# Fitting an antibody to a DUF4031 protein

How can an antibody cover exposed hydrocarbon while also satisfying the charged groups and backbone around it? That is the problem posed by this site on a bacterial DUF4031 domain-containing protein.

Target: MAVYVDKPIWEQGGRLWCHLTADTAEELHAFATKLGLRRSRFQSKSARPWVDHYDIAEPKRGQAVALGAVEITLAQAGAQIARKREAARRGSGG

Starting antibody Fv: VH: QVQLVQSGAEVRKPGASVKVSCKASGDSFTGYIYSWVRQAPGQGLEWMGSIFAAFDMTAYAQKFQGRVTITADESTSTAYMELSSLRSEDTAIYYCARGDVDILFLESWGKGTLVTVSS VL: DIQMTQSPSTLSASIGDRVTITCRASEGIHSALAWYQQKPGKAPKLLIYKYSTSLSGAPSRFSGSGSGTDFTLTISSLQPDDFATYYCQQGKNNPMTFGGGTKLEIK

Folding the sequences together gives this model.
């Protein structure tokens, strides 16, 4: 059970953005609440729940790490998404 | 080991559009950033834009803003780059590439797609 | 945007020579620099990332050094296969940017 932040490389509005993700939706929203993120900042694609996330930048990213979010690489983010997609497929094809 | 397989050479007239594809084969597509880099004859490398399809996030070089659209289709493991309002100076080889060990260091490259814009 | 200034634009050298190519970033990029080799008609090939880490399979005669804004690619003993164009690239953030290239030619 973990919450993750990836590399803050996406420039928008003068800030560098990254993604806050988690193993489950419950963990993600609970952690986002602890960060003071509004639920309206949640990003979701209805057919692809394995990509659910919040977009965050500093200082929220630093706060997330301080609260226990795991910093991950792109390869690790890809592995996380693949695990979630596989789990969703087993549940639906089951 | 991913292989990035690009669509074939294209010829277009000025003012037209072109859409180039880049299929990830032999490895996972998801969770990576795909970048488009072009090279005009005798010139250097020029980044056009990137997509992180998993999070619906794109970035474009300012030079191409408004003319380039980068998309991805996870179901076919394919990234696309579409360049509109073509000019003769858009004649170039268009590469797709991705980083495997870090998102901004381009370890894997397609072979390139020659796009020729001529009257 | 972080601009990458690469020099020289053309370098003439002989087999066995030690050559250096430099790259300067317009602002600090820490260690986020890569070097690519490109031969005519081929895609670029990543040699070095994080300024000094060699990609698996890169010849040991290639080394990278530097930090912050100033970076160097060194080829310790030039071989026939090394005559190519070399590009640096910053990987700190988007937009990623490339140096203008250094064409390494046989003297």

All structures and binding effects here are model predictions, not experimental findings. Binder residues carry HC (heavy chain) or LC (light chain), unprefixed residues are the target's, and numbering is sequential along each chain. Each variant is made from, and compared with, the best design so far, called the template.

## Variant 1

Q: HC Phe55, in CDR-H2, lies against His19, Thr21, His53 and Ile81. HC Gly31 grazes Leu74 and Gly78; HC Gly99 has no lasting contact. True or false: HC Gly31→Asn / HC Phe55→Ile / HC Gly99→Met would cost predicted binding.

A: True, the predicted loss is large. No reliable complex emerges, so contacts cannot explain it. Replacing two glycines may strain the loops.

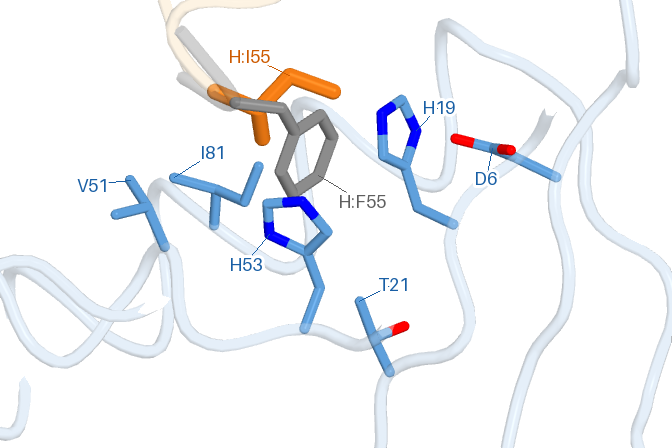
HC Phe55→Ile near His19, Thr21, His53 and Ile81, with the old side chain gray, the new orange and target residues blue. Here and below, any dashes link polar atoms that lie close in one sampled model; the discussion ignores those that don't recur across predictions.

## Variant 2

Q: HC Asp100, in CDR-H3, brushes Ala75, while LC Gly91 makes no regular contact. Does HC Asp100→Thr / LC Gly91→Tyr weaken modelled binding?

A: Yes, it does. The binder's placement becomes uncertain; perhaps tyrosine crowds a space suited to glycine.

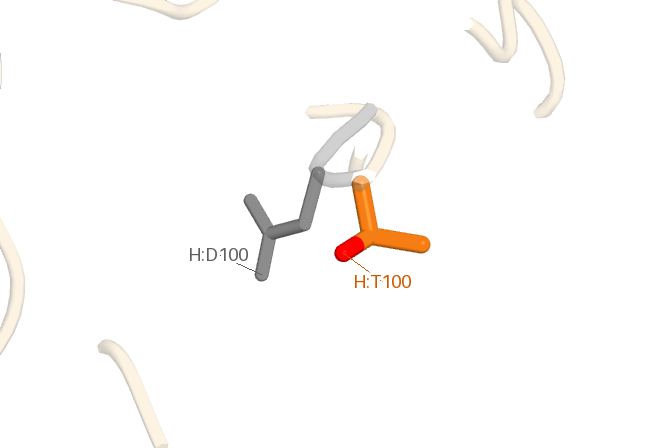
HC Asp100→Thr, with no target residue close enough to draw.

## Variant 3

Q: HC Thr58 skims Trp10, HC Asp102 pairs with Lys7, and HC Ile103 meets Ile9 and Leu74. Does HC Thr58→Phe / HC Asp102→Lys / HC Ile103→Val confer improved predicted recognition?

A: No, predicted recognition worsens. The geometry is unresolved, but a positive charge facing Lys7 is a plausible liability.

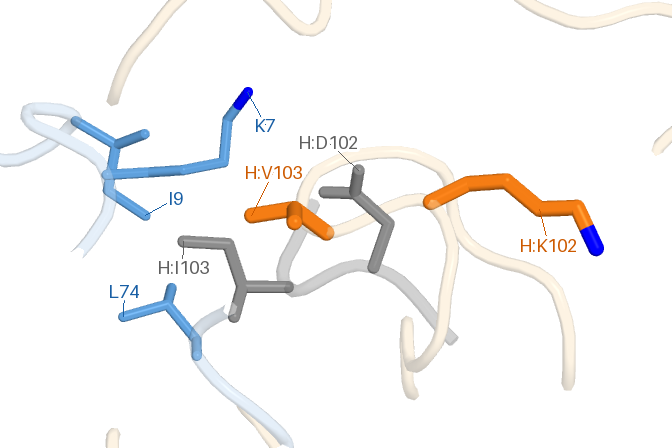
HC Ile103→Val / HC Asp102→Lys near Lys7, Ile9 and Leu74.

## Variant 4

Q: HC Ala54 touches Ile81, HC Phe55 covers the patch around His19, and HC Met57 meets Trp10 and His19. Following HC Ala54→Val / HC Phe55→Ile / HC Met57→Leu, how does the binder compare with the template?

A: It is predicted to bind far worse, with no dependable arrangement. Three branched side chains together may fit this loop poorly.

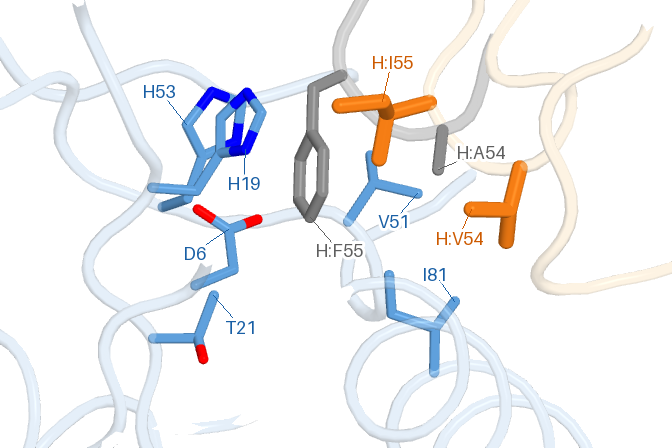
HC Phe55→Ile / HC Ala54→Val near His19, His53 and Ile81.

## Variant 5

Q: HC Phe55 and HC Met57 share His19, while LC Lys92 grazes Ile9. True or false: HC Phe55→Tyr / HC Met57→Val / LC Lys92→Tyr would cost predicted binding.

A: True, predicted binding drops. Without a trustworthy complex, the cause remains open.

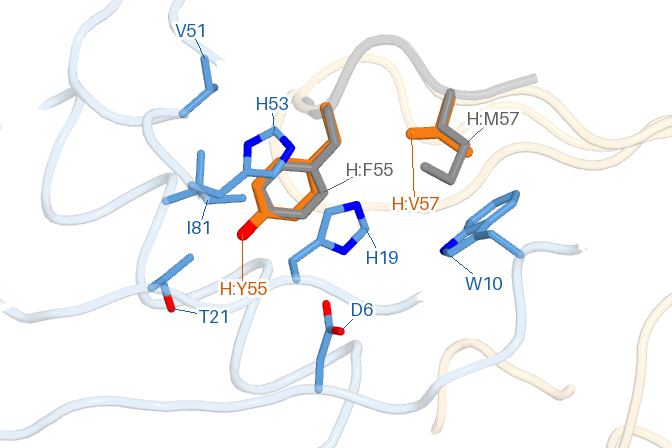
HC Phe55→Tyr / HC Met57→Val near Trp10, His19 and His53.

## Variant 6

Q: HC Gly31 sits just off Leu74 and Gly78; LC Gly91 has no target partner. Does HC Gly31→Leu / LC Gly91→Leu weaken modelled binding?

A: Yes, and no clear docking emerges. Every variant so far that enlarges either glycine fares worse, suggesting limited room, though none changes one alone.

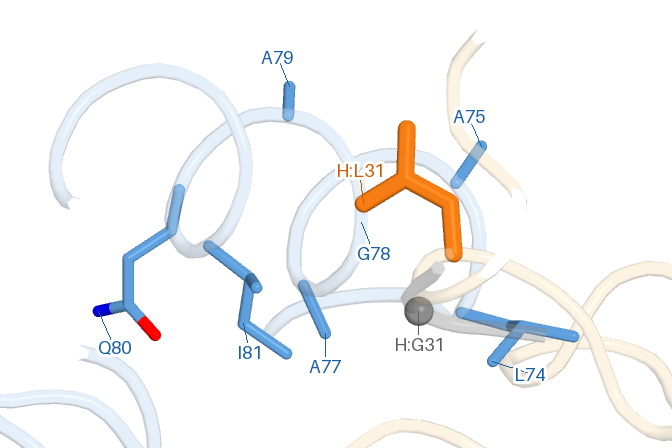
HC Gly31→Leu laid onto the template's pose, near Leu74, Gly78 and Ile81.

## Variant 7

Q: HC Asp56 pairs with Lys45, HC Met57 meets Trp10 and His19, and HC Ile103 touches Ile9 and Leu74. Does HC Asp56→Glu / HC Met57→Glu / HC Ile103→Thr confer improved predicted recognition?

A: Yes, predicted recognition improves, and this becomes the template. HC Glu56 forms a salt bridge with Arg48, HC Glu57 hydrogen-bonds to His19, and HC Thr103 loses contact. The new polar pairings may outweigh both the lost packing and HC Glu57's nearness to the like-charged Asp55.

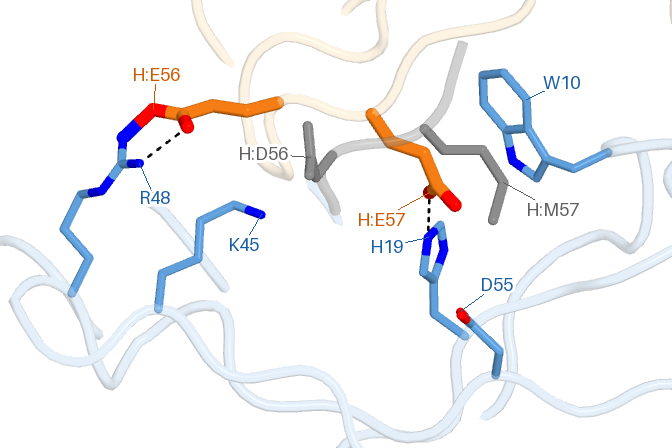
HC Met57→Glu / HC Asp56→Glu near His19, Lys45, Arg48 and Asp55.

## Variant 8

Q: HC Ala54 touches Ile81, and HC Glu56 pairs with Arg48. Following HC Ala54→Ile / HC Glu56→Asp, how does the binder compare with the template?

A: It is predicted to bind worse. HC Ile54 adds Gly78, and HC Asp56 keeps Arg48 while hydrogen-bonding to Lys45 through its backbone. However, HC Phe52 leaves His19, and HC Phe55 trades Thr21 and His53 for Ala77. Added bulk may unsettle these rings.

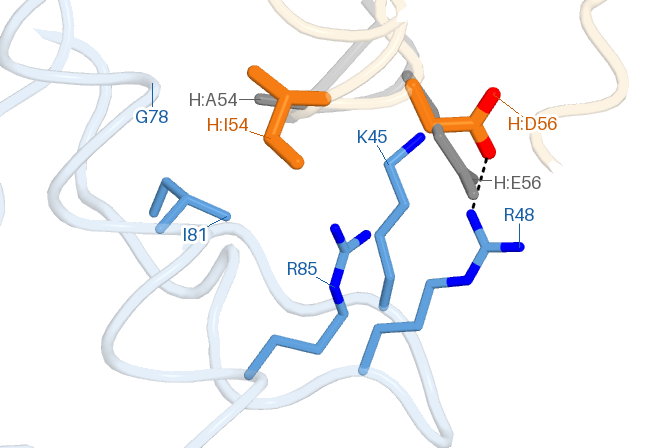
HC Ala54→Ile / HC Glu56→Asp near Lys45, Arg48, Gly78 and Ile81.

## Variant 9

Q: HC Ser28 has no lasting contact; HC Phe55 spans His19, Thr21, His53 and Ile81. True or false: HC Ser28→Gly / HC Phe55→Ile would cost predicted binding.

A: True, predicted binding falls. HC Ile55 gains Val51 but gives up Thr21 and His53, and HC Phe52 leaves His19. With these neighbors, isoleucine may not make up for the ring's breadth.

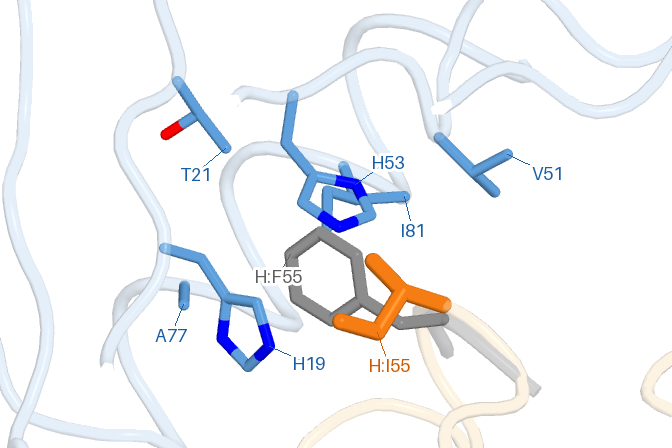
HC Phe55→Ile near His19, Thr21, Val51, His53 and Ile81.

## Variant 10

Q: HC Glu56 pairs with Arg48, while HC Val101, in CDR-H3, makes no regular contact. Does HC Glu56→Asp / HC Val101→Pro weaken modelled binding?

A: No, it strengthens modelled binding, and both substitutions carry forward. HC Asp56 bridges Lys45 and Arg48, HC Pro101 rests on Leu74, and HC Asp102 hydrogen-bonds to the Ala75 backbone. Proline may steady the loop, though the shared charge pairing could matter too.

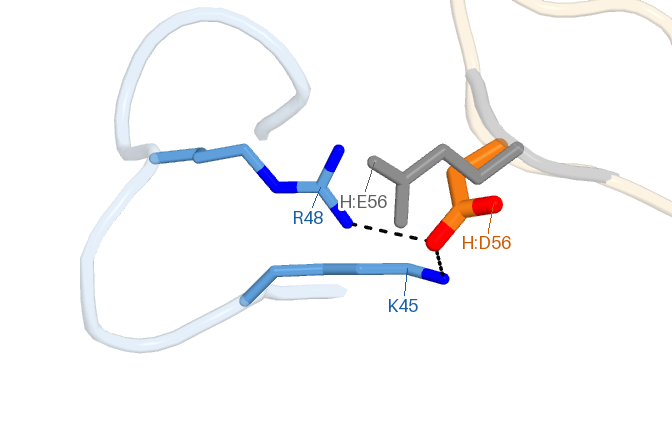
HC Glu56→Asp beside Lys45 and Arg48.

## Variant 11

Q: In CDR-L3, LC Asn93 touches Leu16, and LC Asn94 now only skims Ile9, Trp10 and Glu11. Does LC Asn93→His / LC Asn94→Phe confer improved predicted recognition?

A: Yes, predicted recognition improves, giving a new template. LC His93 reaches Ile9 as well as Leu16. LC Phe94 lies against Ile9 and Trp10, with a backbone-to-backbone hydrogen bond to Ile9. Rings probably cover this hydrophobic patch better than small amides.

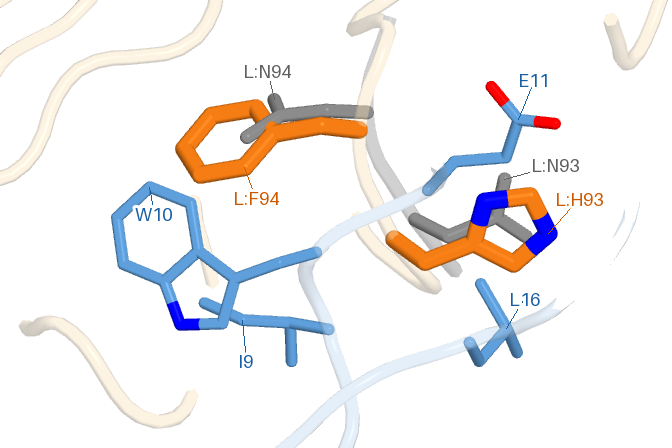
LC Asn94→Phe / LC Asn93→His near Ile9, Trp10, Glu11 and Leu16.

## Variant 12

Q: HC Ile33 grazes Trp10, HC Ala54 touches Ile81, and LC Met96 has no target partner. Following HC Ile33→Met / HC Ala54→Ile / LC Met96→Leu, how does the binder compare with the template?

A: It is predicted to bind comparably, so the template stays. HC Met33 reaches Trp10 and HC Ile54 spans Gly78, Ile81 and Ala82, but HC Phe55 trades Thr21 and Ala77 for Val51. Gains and losses may cancel.

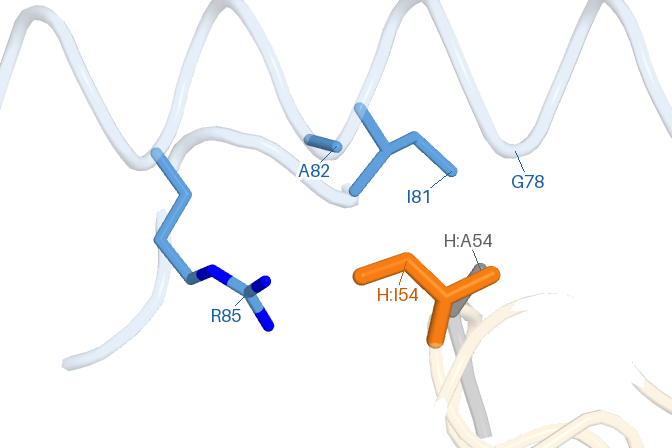
HC Ala54→Ile near Gly78, Ile81, Ala82 and Arg85.

## Variant 13

Q: HC Phe52 meets Trp10 and Leu74, HC Ala54 touches Ile81, and HC Phe55 contacts His19, Thr21, His53, Ala77 and Ile81. True or false: HC Phe52→Tyr / HC Ala54→Ile / HC Phe55→Ile would cost predicted binding.

A: False; it gains predicted binding and becomes the template. HC Tyr52 hydrogen-bonds to the Leu74 backbone, HC Ile54 covers Gly78, Ile81 and Ala82, and HC Ile55 keeps only Ile81. Both isoleucines appear in earlier variants that bring no gain, so they may need each other or the tyrosine.

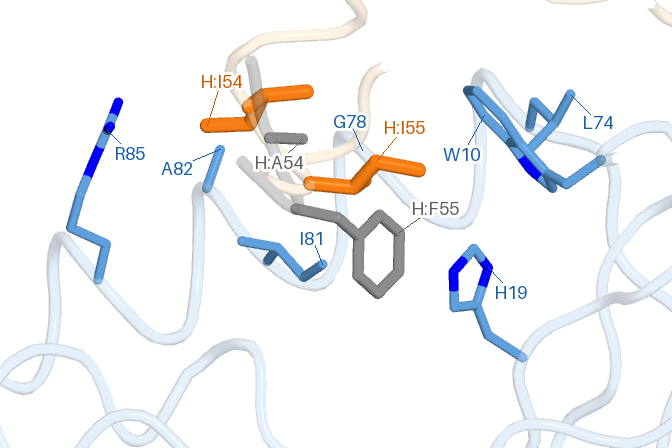
HC Phe55→Ile / HC Ala54→Ile near Gly78, Ile81 and Ala82.

## Variant 14

Q: HC Tyr52 holds Leu74, HC Ile55 touches Ile81, and HC Asp56 bridges Lys45 and Arg48. Does HC Tyr52→Val / HC Ile55→Val / HC Asp56→Glu weaken modelled binding?

A: Yes, greatly. HC Val52 meets Trp10 but cannot supply the hydroxyl bond, and HC Glu56 keeps only Arg48. HC Val55 retains Ile81, which HC Ile54 loses. Shedding several anchors together probably loosens the loop.

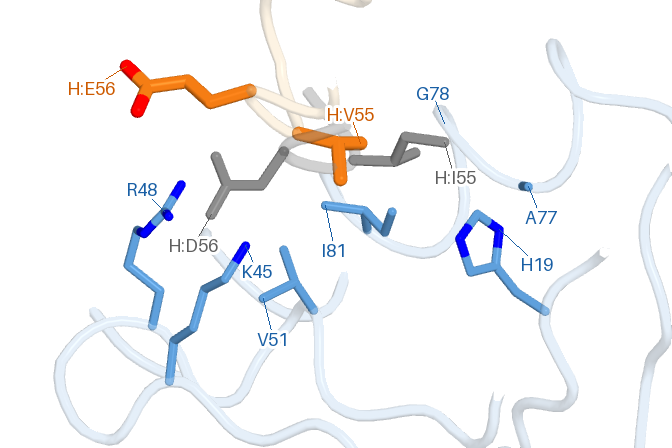
HC Ile55→Val / HC Asp56→Glu near Lys45, Arg48 and Ile81.

## Variant 15

Q: HC Ile33, HC Glu107 and LC His30 all lack lasting target contacts. Does HC Ile33→Met / HC Glu107→Asp / LC His30→Ser confer improved predicted recognition?

A: No; predicted recognition is about the same, and the template stays. HC Met33 reaches Trp10, the other two remain uninvolved, and HC Pro101 loses Ala75. Further coverage of Trp10 may add little.

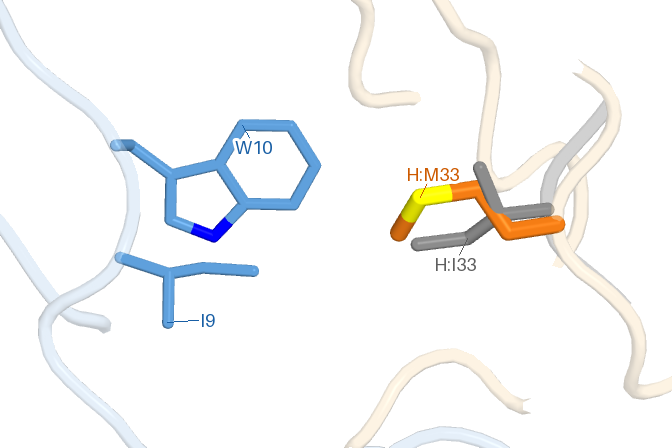
HC Ile33→Met near Ile9 and Trp10.

## What this target wants

Variant 13 is the best design, with a confidently modelled interface and far better predicted binding than the start. It carries HC Tyr52, HC Ile54, HC Ile55, HC Glu57, HC Pro101, HC Thr103, LC His93 and LC Phe94.

Final design: VH: QVQLVQSGAEVRKPGASVKVSCKASGDSFTGYIYSWVRQAPGQGLEWMGSIYAIIDETAYAQKFQGRVTITADESTSTAYMELSSLRSEDTAIYYCARGDPDTLFLESWGKGTLVTVSS VL: DIQMTQSPSTLSASIGDRVTITCRASEGIHSALAWYQQKPGKAPKLLIYKYSTSLSGAPSRFSGSGSGTDFTLTISSLQPDDFATYYCQQGKHFPMTFGGGTKLEIK

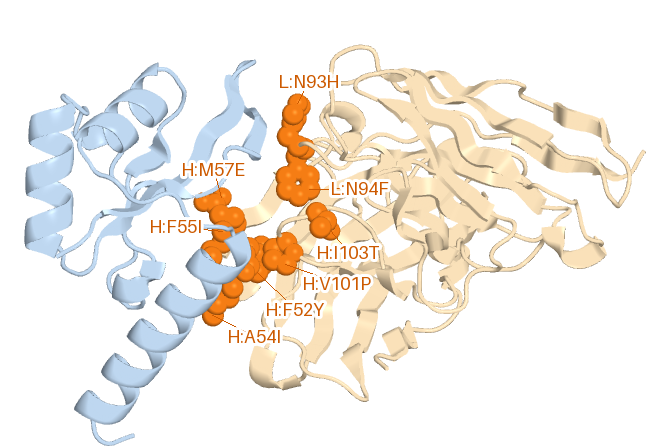
The final complex, with the target pale blue, the binder pale orange and side chains that differ from the start as orange spheres.

The predictions favor hydrophobic cover on two patches. The helix from Leu74 to Ala82 takes HC Pro101, the paired HC Ile54 and HC Ile55, and HC Tyr52, whose hydroxyl can reach exposed backbone. Ile9, Trp10 and Leu16 take the rings of LC His93 and LC Phe94, with HC Leu104 alongside.

Around these patches, they favor acidic partners: HC Asp56 between Lys45 and Arg48, HC Glu57 at His19, HC Asp102 at Lys7, and framework HC Glu74 at Arg85.

They disfavor variants that enlarge HC Gly31 or LC Gly91, reverse the charge of HC Asp102, or shrink HC Tyr52 and HC Ile55 together. No substitution is tested alone, so these preferences apply to combinations, and a side chain's value may depend on its neighbors.